The target is a DNA-binding protein from Pedobacter.

Target sequence: MTKLGEYLAKRSVSKATLAKKTGITKQRLNDLTLKDNARPMGFELYLIALAIEAEVVEMNKFLYGHLKLKEEMEG

Starting nanobody, numbered sequentially along the chain: QVQLVQSGGGLVQAGGSLRLSCAASVRISDFFVMGWYRQAPGKQRELVADIFSSGFTKYADSGKGRFTISRDNAKNTVYLQMNRLKPEDTAVYYCHASREWDSDDPAWGQGTQVTVSS

The predicted pose of the binder on its target:
């Protein structure tokens, strides 16, 4: 499962309700929650956050907080 | 085709314990979720516990603190340990599994009767 899948499952989010509120199809939501290579669009993540009343920053940190900025090498 | 074969269950006195097992015909690491529902006569099937592929677990309030869901990936089996059983826990327990979040059509096991006598 993807980090988005874990996030939605932890919050007991209904797939049918989320699809209705966001306009994202159930099939697309399945891909986003199952496939690591599904590459969610920024607007999809924003709509999901609105629909489940999550803070955008908190959700983004859960999904991507493992990432680091590329360190500058001494030049 | 996913097949789920349940074992365990039976008759137990109130306060007793049972462990339910659910063996899958495929690797359980391939599922998004596996878990247990139960259905008492004349009632709707209700969630008991779920375990997700990440290891995250969810429990219905009715069994919280008394029931523990776990898995053994090597045996392709999910377990429900039920402690401090009450007559209200009497139901048919169904294992389920799905490859997708909040599926409309999960795989179901055959059901196992749990009867708790007072």
């Amino acid at each position: 499962m993807t980090k988005l899948g874990e996030y939605l499952a932890k919050r007991s989010v209904s797939k049918a309700t989320l699809a209705k509120k966001t306009g994202i199809t159930k099939q697309r939501l399945n891909d986003l929650t199952l496939k690591d290579n599904a590459r969610p669009m920024g607007f999809e993540l924003y709509l999901i956050a609105l629909a489940i009343e999550a803070e955008v920053v908190e959700m983004n940190k859960f999904l991507y907080g493992h990432l680091k900025l590329k360190e500058e090498m001494e030049g | 085709q996913v097949q789920l074969v349940q074992s365990g269950g039976g008759l137990v006195q109130a306060g007793g314990s049972l462990r339910l097992s659910c063996a899958a015909s495929v690797r359980i690491s391939d599922f998004f979720v596996m878990g247990w529902y139960r259905q008492a006569p004349g009632k709707q099937r209700e969630l008991v516990a779920d375990i997700f592929s990440s290891g995250f677990t969810k429990y219905a309030d009715s069994g919280k603190g008394r029931f523990t869901i776990s898995r053994d990936n090597a045996k392709n089996t999910v377990y429900l340990q039920m402690n401090r059983l009450k007559p209200e826990d009497t139901a048919v327990y169904y294992c389920h599994a799905s490859r997708e979040w909040d599926s409309d059509d999960p795989a179901w096991g055959q059901g196992t009767q749990v009867t708790v006598s007072s």

All structures and binding outcomes described here are computed predictions, not measurements.

## Candidate 1

Mutating the binder's F to L at position 32, W to F at position 101 and S to F at position 103 is predicted to be deleterious. In the starting baseline, W101 of CDR3 lies against target L8, V13, L18, L29 and their neighbors, while F32 of CDR1 touches target M1, G5 and L34. Shrinking both may loosen this hydrophobic packing, though the candidate cannot be placed reliably.

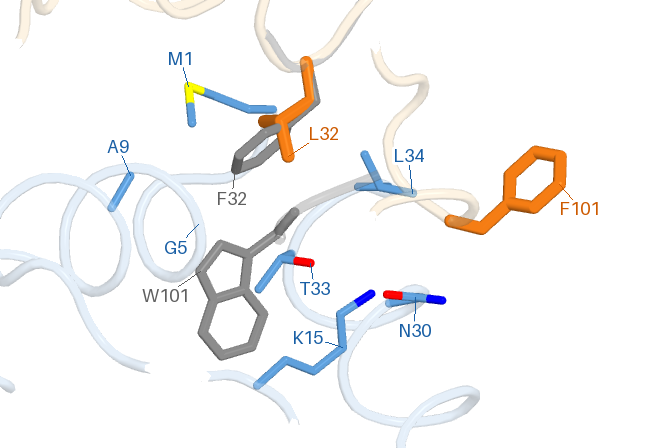
W to F at position 101 and F to L at position 32, overlaid on the baseline pose, with old side chains gray, new ones orange and target residues, including M1, K15 and L34, blue. Throughout, dashed lines are the polar contacts of just the one model drawn; the discussion ignores those that don't recur across predictions.

## Candidate 2

Predicted affinity falls with F to S at position 32, K to S at position 58 and W to V at position 101. No dependable pose emerges. The smaller residues plausibly give up both aromatic contacts and the hydrogen bond from binder K58 to target S12.

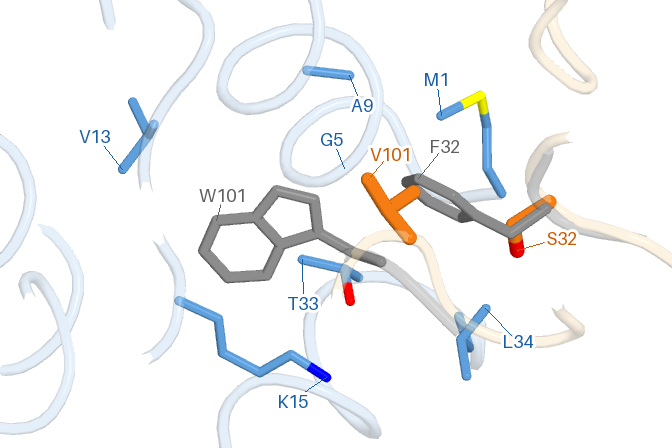
W to V at position 101 and F to S at position 32, on the baseline pose near target M1, V13 and L34.

## Candidate 3

The calculation disfavors E to H at position 100 with D to H at position 102. Binder E100 forms a salt bridge with target K15, and binder D102 hydrogen-bonds to that lysine's backbone. Mostly neutral histidines probably replace these acids poorly, although their placement is uncertain.

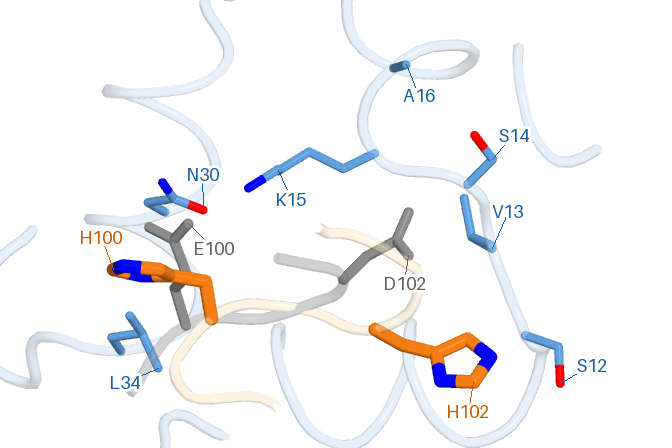
E to H at position 100 and D to H at position 102, near target S14, K15 and N30.

## Candidate 4

Together, S to N at position 54, F to I at position 56 and W to E at position 101 are expected to reduce affinity. In the baseline's CDR2, S54 touches target M1 and F56 rests on target K10. The new geometry is unresolved, but a charge in the tryptophan's largely nonpolar site is one likely cost.

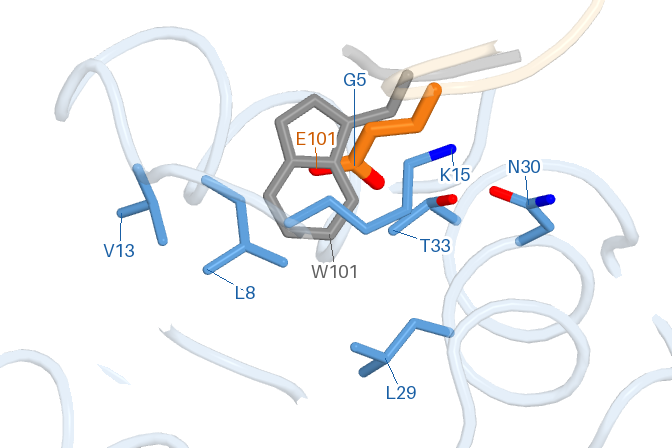
W to E at position 101, on the baseline pose among target L8, V13, K15 and L29.

## Candidate 5

With F to Y at position 52 and W to Y at position 101, the modelled interface improves greatly, and this becomes the baseline. Binder Y52 keeps the phenylalanine's contacts with target M1 and A9. Binder Y101 gives up packing against target S14, L18 and L29, but gains target A9 and hydrogen-bonds to the backbone of L8 as well as V13. Elsewhere, binder F56 gains target A9 and binder F32 loses target L34.

A tyrosine hydroxyl can both donate and accept hydrogen bonds, which may suit this stretch of backbone better than tryptophan's ring NH. Neither mutation is tested alone, however.

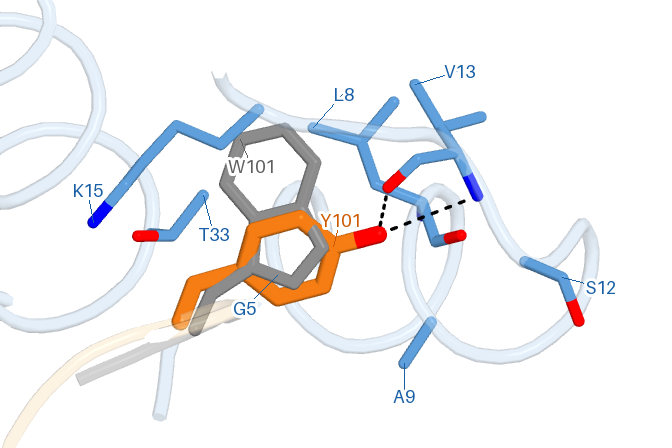
W to Y at position 101, among target L8, A9, V13 and K15.

## Candidate 6

Predicted affinity falls sharply with Y to F at position 101 and D to T at position 102. Phenylalanine lacks the hydroxyl that bonds to the backbone of target L8 and V13, and threonine removes the carboxylate beside target K15. Either loss could explain why no convincing complex forms in the model.

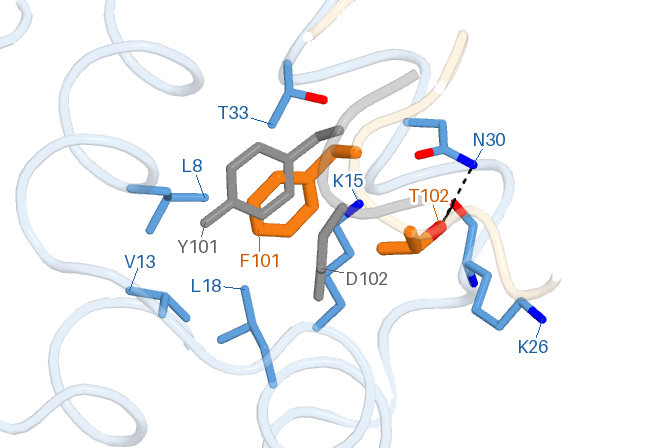
Y to F at position 101 and D to T at position 102, near target L8, V13 and K15.

## Candidate 7

On its own, S to I at position 53 is predicted to be beneficial and joins the baseline. The serine's hydrogen bond to the backbone of target M1 gives way to packing against that methionine. Binder F32 also trades target G5 for L34, and binder F56 trades target A9 for M1. Nonpolar contact around target M1 seems worth more than a hydrogen bond for which water can compete.

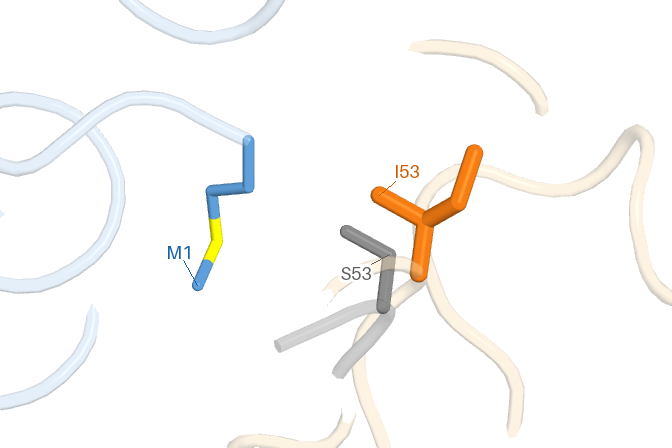
S to I at position 53, beside target M1.

## Candidate 8

Combining F to M at position 32 with F to I at position 56 is strongly disfavored. Binder F32 covers target M1, T33 and L34, and binder F56 covers target M1, E6 and K10. Both replacements are hydrophobic yet yield no trustworthy pose, suggesting that ring shape or size matters in at least one site.

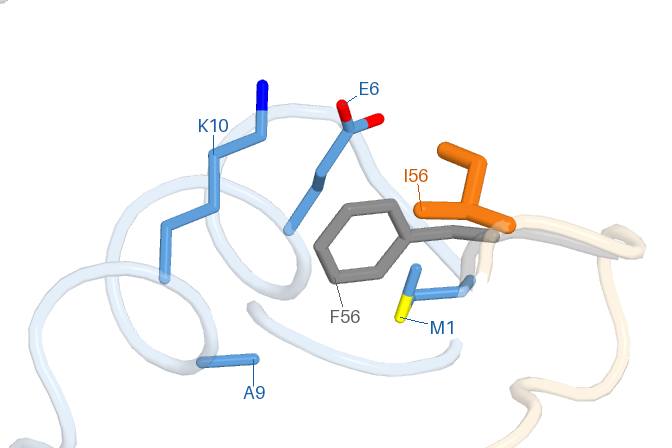
F to I at position 56, on the baseline pose near target M1, E6 and K10.

## Candidate 9

F to N at position 32, Y to R at position 52 and S to D at position 54 are expected to reduce affinity greatly. All three original residues touch target M1. Surrounding a methionine with polar and charged groups is probably costly, though the new contacts cannot be established.

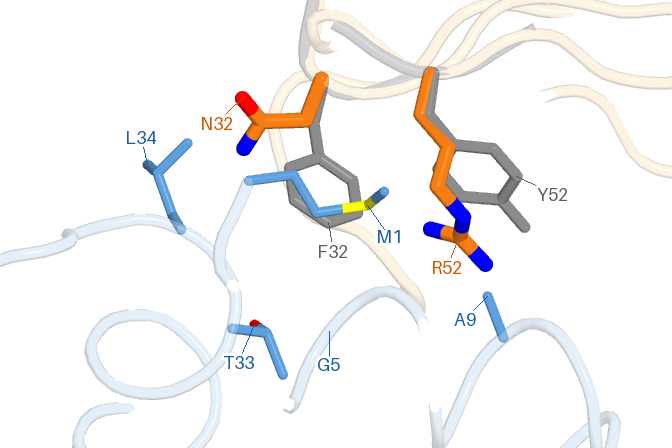
Y to R at position 52 and F to N at position 32, on the baseline pose near target M1, A9 and L34.

## Candidate 10

The calculation heavily disfavors F to T at position 56, Y to D at position 101 and S to R at position 103. Two contacting rings disappear, and arginine brings positive charge where serine only grazes target K15. Lost packing and repulsion are both plausible, with no reliable structure to separate them.

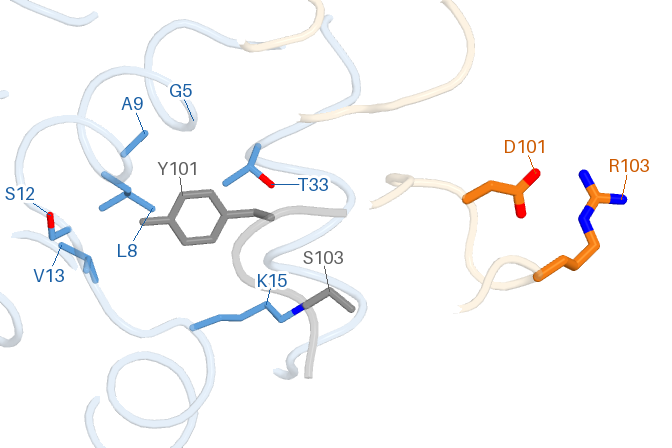
Y to D at position 101 and S to R at position 103, on the baseline pose near target L8, V13 and K15.

## Candidate 11

The single mutation E to Y at position 100 is predicted to be highly deleterious. The glutamate pairs with target K15 and hydrogen-bonds to target N30. Tyrosine finds no settled placement; it cannot supply the salt bridge and may also be too bulky.

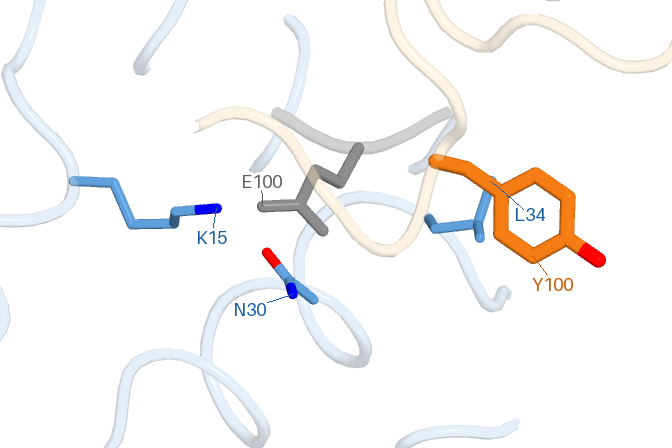
E to Y at position 100, on the baseline pose near target K15, N30 and L34.

## Candidate 12

With Y to V at position 52 and E to G at position 100, the modelled interface deteriorates severely, leaving the pose uncertain. Valine offers less surface to target M1 and A9. Glycine removes the acid facing target K15 and may make CDR3 more flexible.

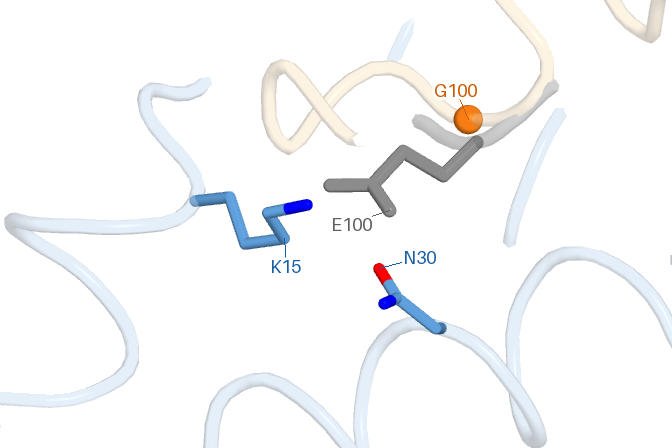
E to G at position 100, on the baseline pose beside target K15 and N30.

## Candidate 13

Changing only F to R at position 32 makes predicted affinity fall steeply. The ring's partners, target M1, T33 and L34, form a mostly nonpolar patch that probably accommodates a charge poorly. No credible pose is available to confirm this.

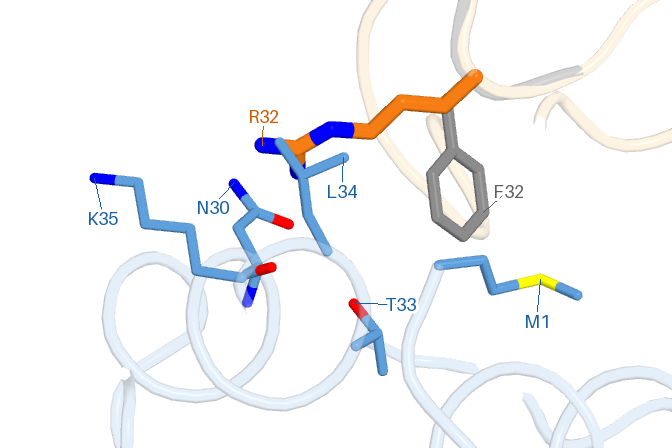
F to R at position 32, on the baseline pose near target M1, T33 and L34.

## Candidate 14

Together, M to I at position 34, F to W at position 56 and S to E at position 103 are expected to enhance affinity, and all enter the baseline. Binder W56 retains target M1, E6 and K10 and adds A9, while binder I53 gains target L34. Binder I34 makes no persistent target contact, and E103 only brushes target K15. The broader ring may cover the helix better, and the acid may complement the lysine, but their contributions cannot be separated.

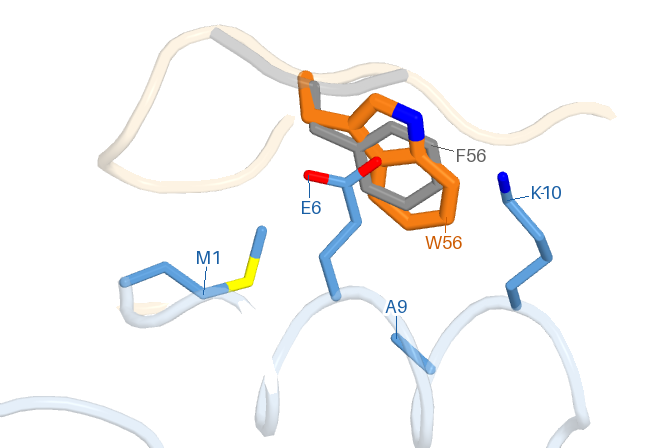
F to W at position 56, beside target M1, E6, A9 and K10.

## Candidate 15

I to M at position 34, Y to F at position 52 and Y to F at position 101 are predicted to be strongly deleterious. The binding geometry becomes unclear. Losing the hydroxyl bonds from binder Y101 to target L8 and V13 would fit candidate 6 too, but other mutations accompany that loss both times.

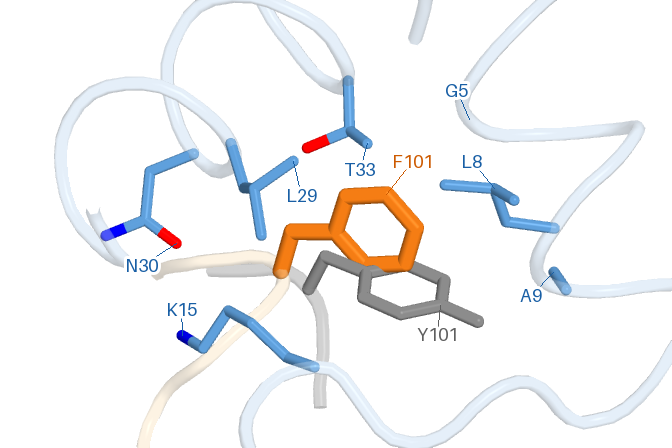
Y to F at position 101, on the baseline pose among target L8, A9, K15 and T33.

## Candidate 16

R to K at position 99 is strongly disfavored by the calculation. The charge is preserved, and neither side chain touches the target consistently, so the contacts do not explain the result. An effect on the shape of CDR3 is possible.

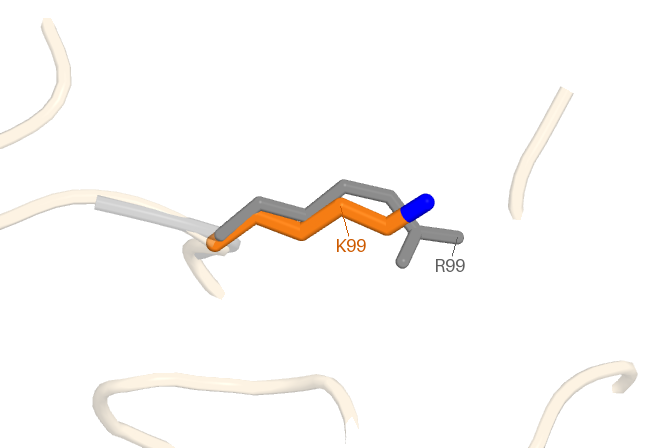
R to K at position 99, with no target residue near enough to draw.

## Candidate 17

Predicted affinity drops markedly with S to N at position 54 and D to S at position 102. Asparagine adds polar bulk beside target M1, while serine may fail to keep the aspartate's bond to the backbone of target K15. Without a firm pose, both explanations remain tentative.

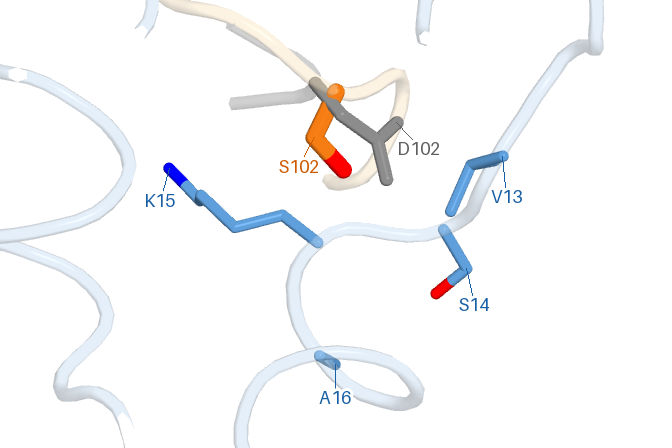
D to S at position 102, near target V13, S14, K15 and A16.

## Candidate 18

Pairing D to E at position 102 with E to T at position 103 is expected to reduce affinity substantially. The model offers no clear arrangement. A longer acid may misalign the bond to the backbone of target K15, and threonine removes a nearby negative charge.

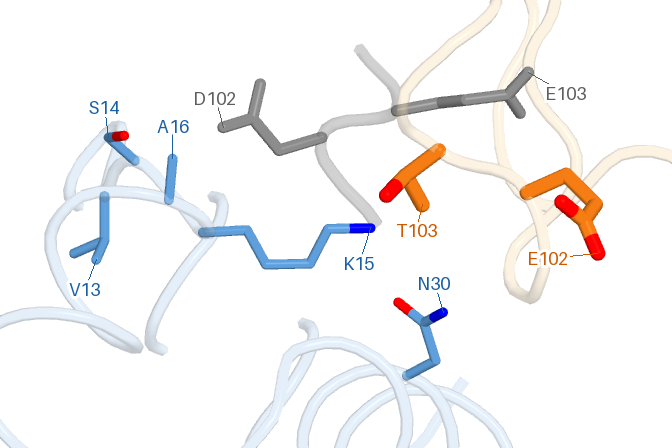
D to E at position 102 and E to T at position 103, on the baseline pose near target S14, K15 and A16.

## The final design and what the target wants

Candidate 14 is the best design overall, with predicted affinity far above the start and a confidently modelled interface. It carries M to I at position 34, F to Y at position 52, S to I at position 53, F to W at position 56, W to Y at position 101 and S to E at position 103.

Final sequence: QVQLVQSGGGLVQAGGSLRLSCAASVRISDFFVIGWYRQAPGKQRELVADIYISGWTKYADSGKGRFTISRDNAKNTVYLQMNRLKPEDTAVYYCHASREYDEDDPAWGQGTQVTVSS

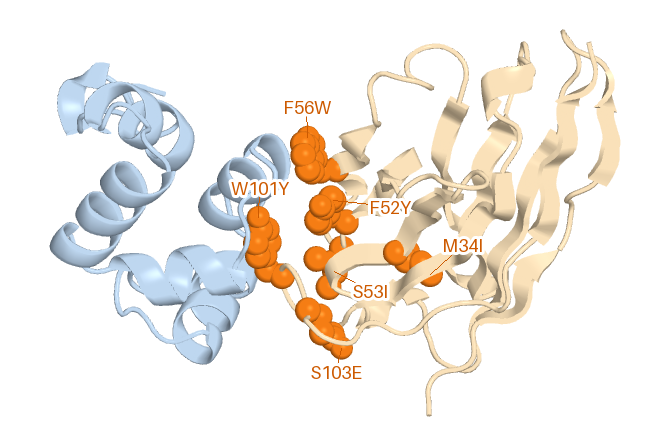
The final complex, with the target pale blue, the binder pale orange and side chains that differ from the start as orange spheres.

The predictions favor tyrosine at binder position 101, where it both packs and hydrogen-bonds to the backbone of target L8 and V13. Around it they favor acids: binder E100 and D102 engage target K15, and binder D104, never varied, pairs with target K26.

Around target M1, A9 and L34, they favor aromatic rings at binder positions 32, 52 and 56 and a hydrophobic isoleucine at 53. Binder S54 also touches target M1, and binder K58 hydrogen-bonds to target A9 and S12.

The calculation disfavors candidates that replace these rings with smaller or charged side chains, remove the hydroxyl of binder Y101, or alter binder E100 or D102, although much of that evidence comes from combined mutations. It also favors keeping binder R99, despite its lack of lasting contact with the target.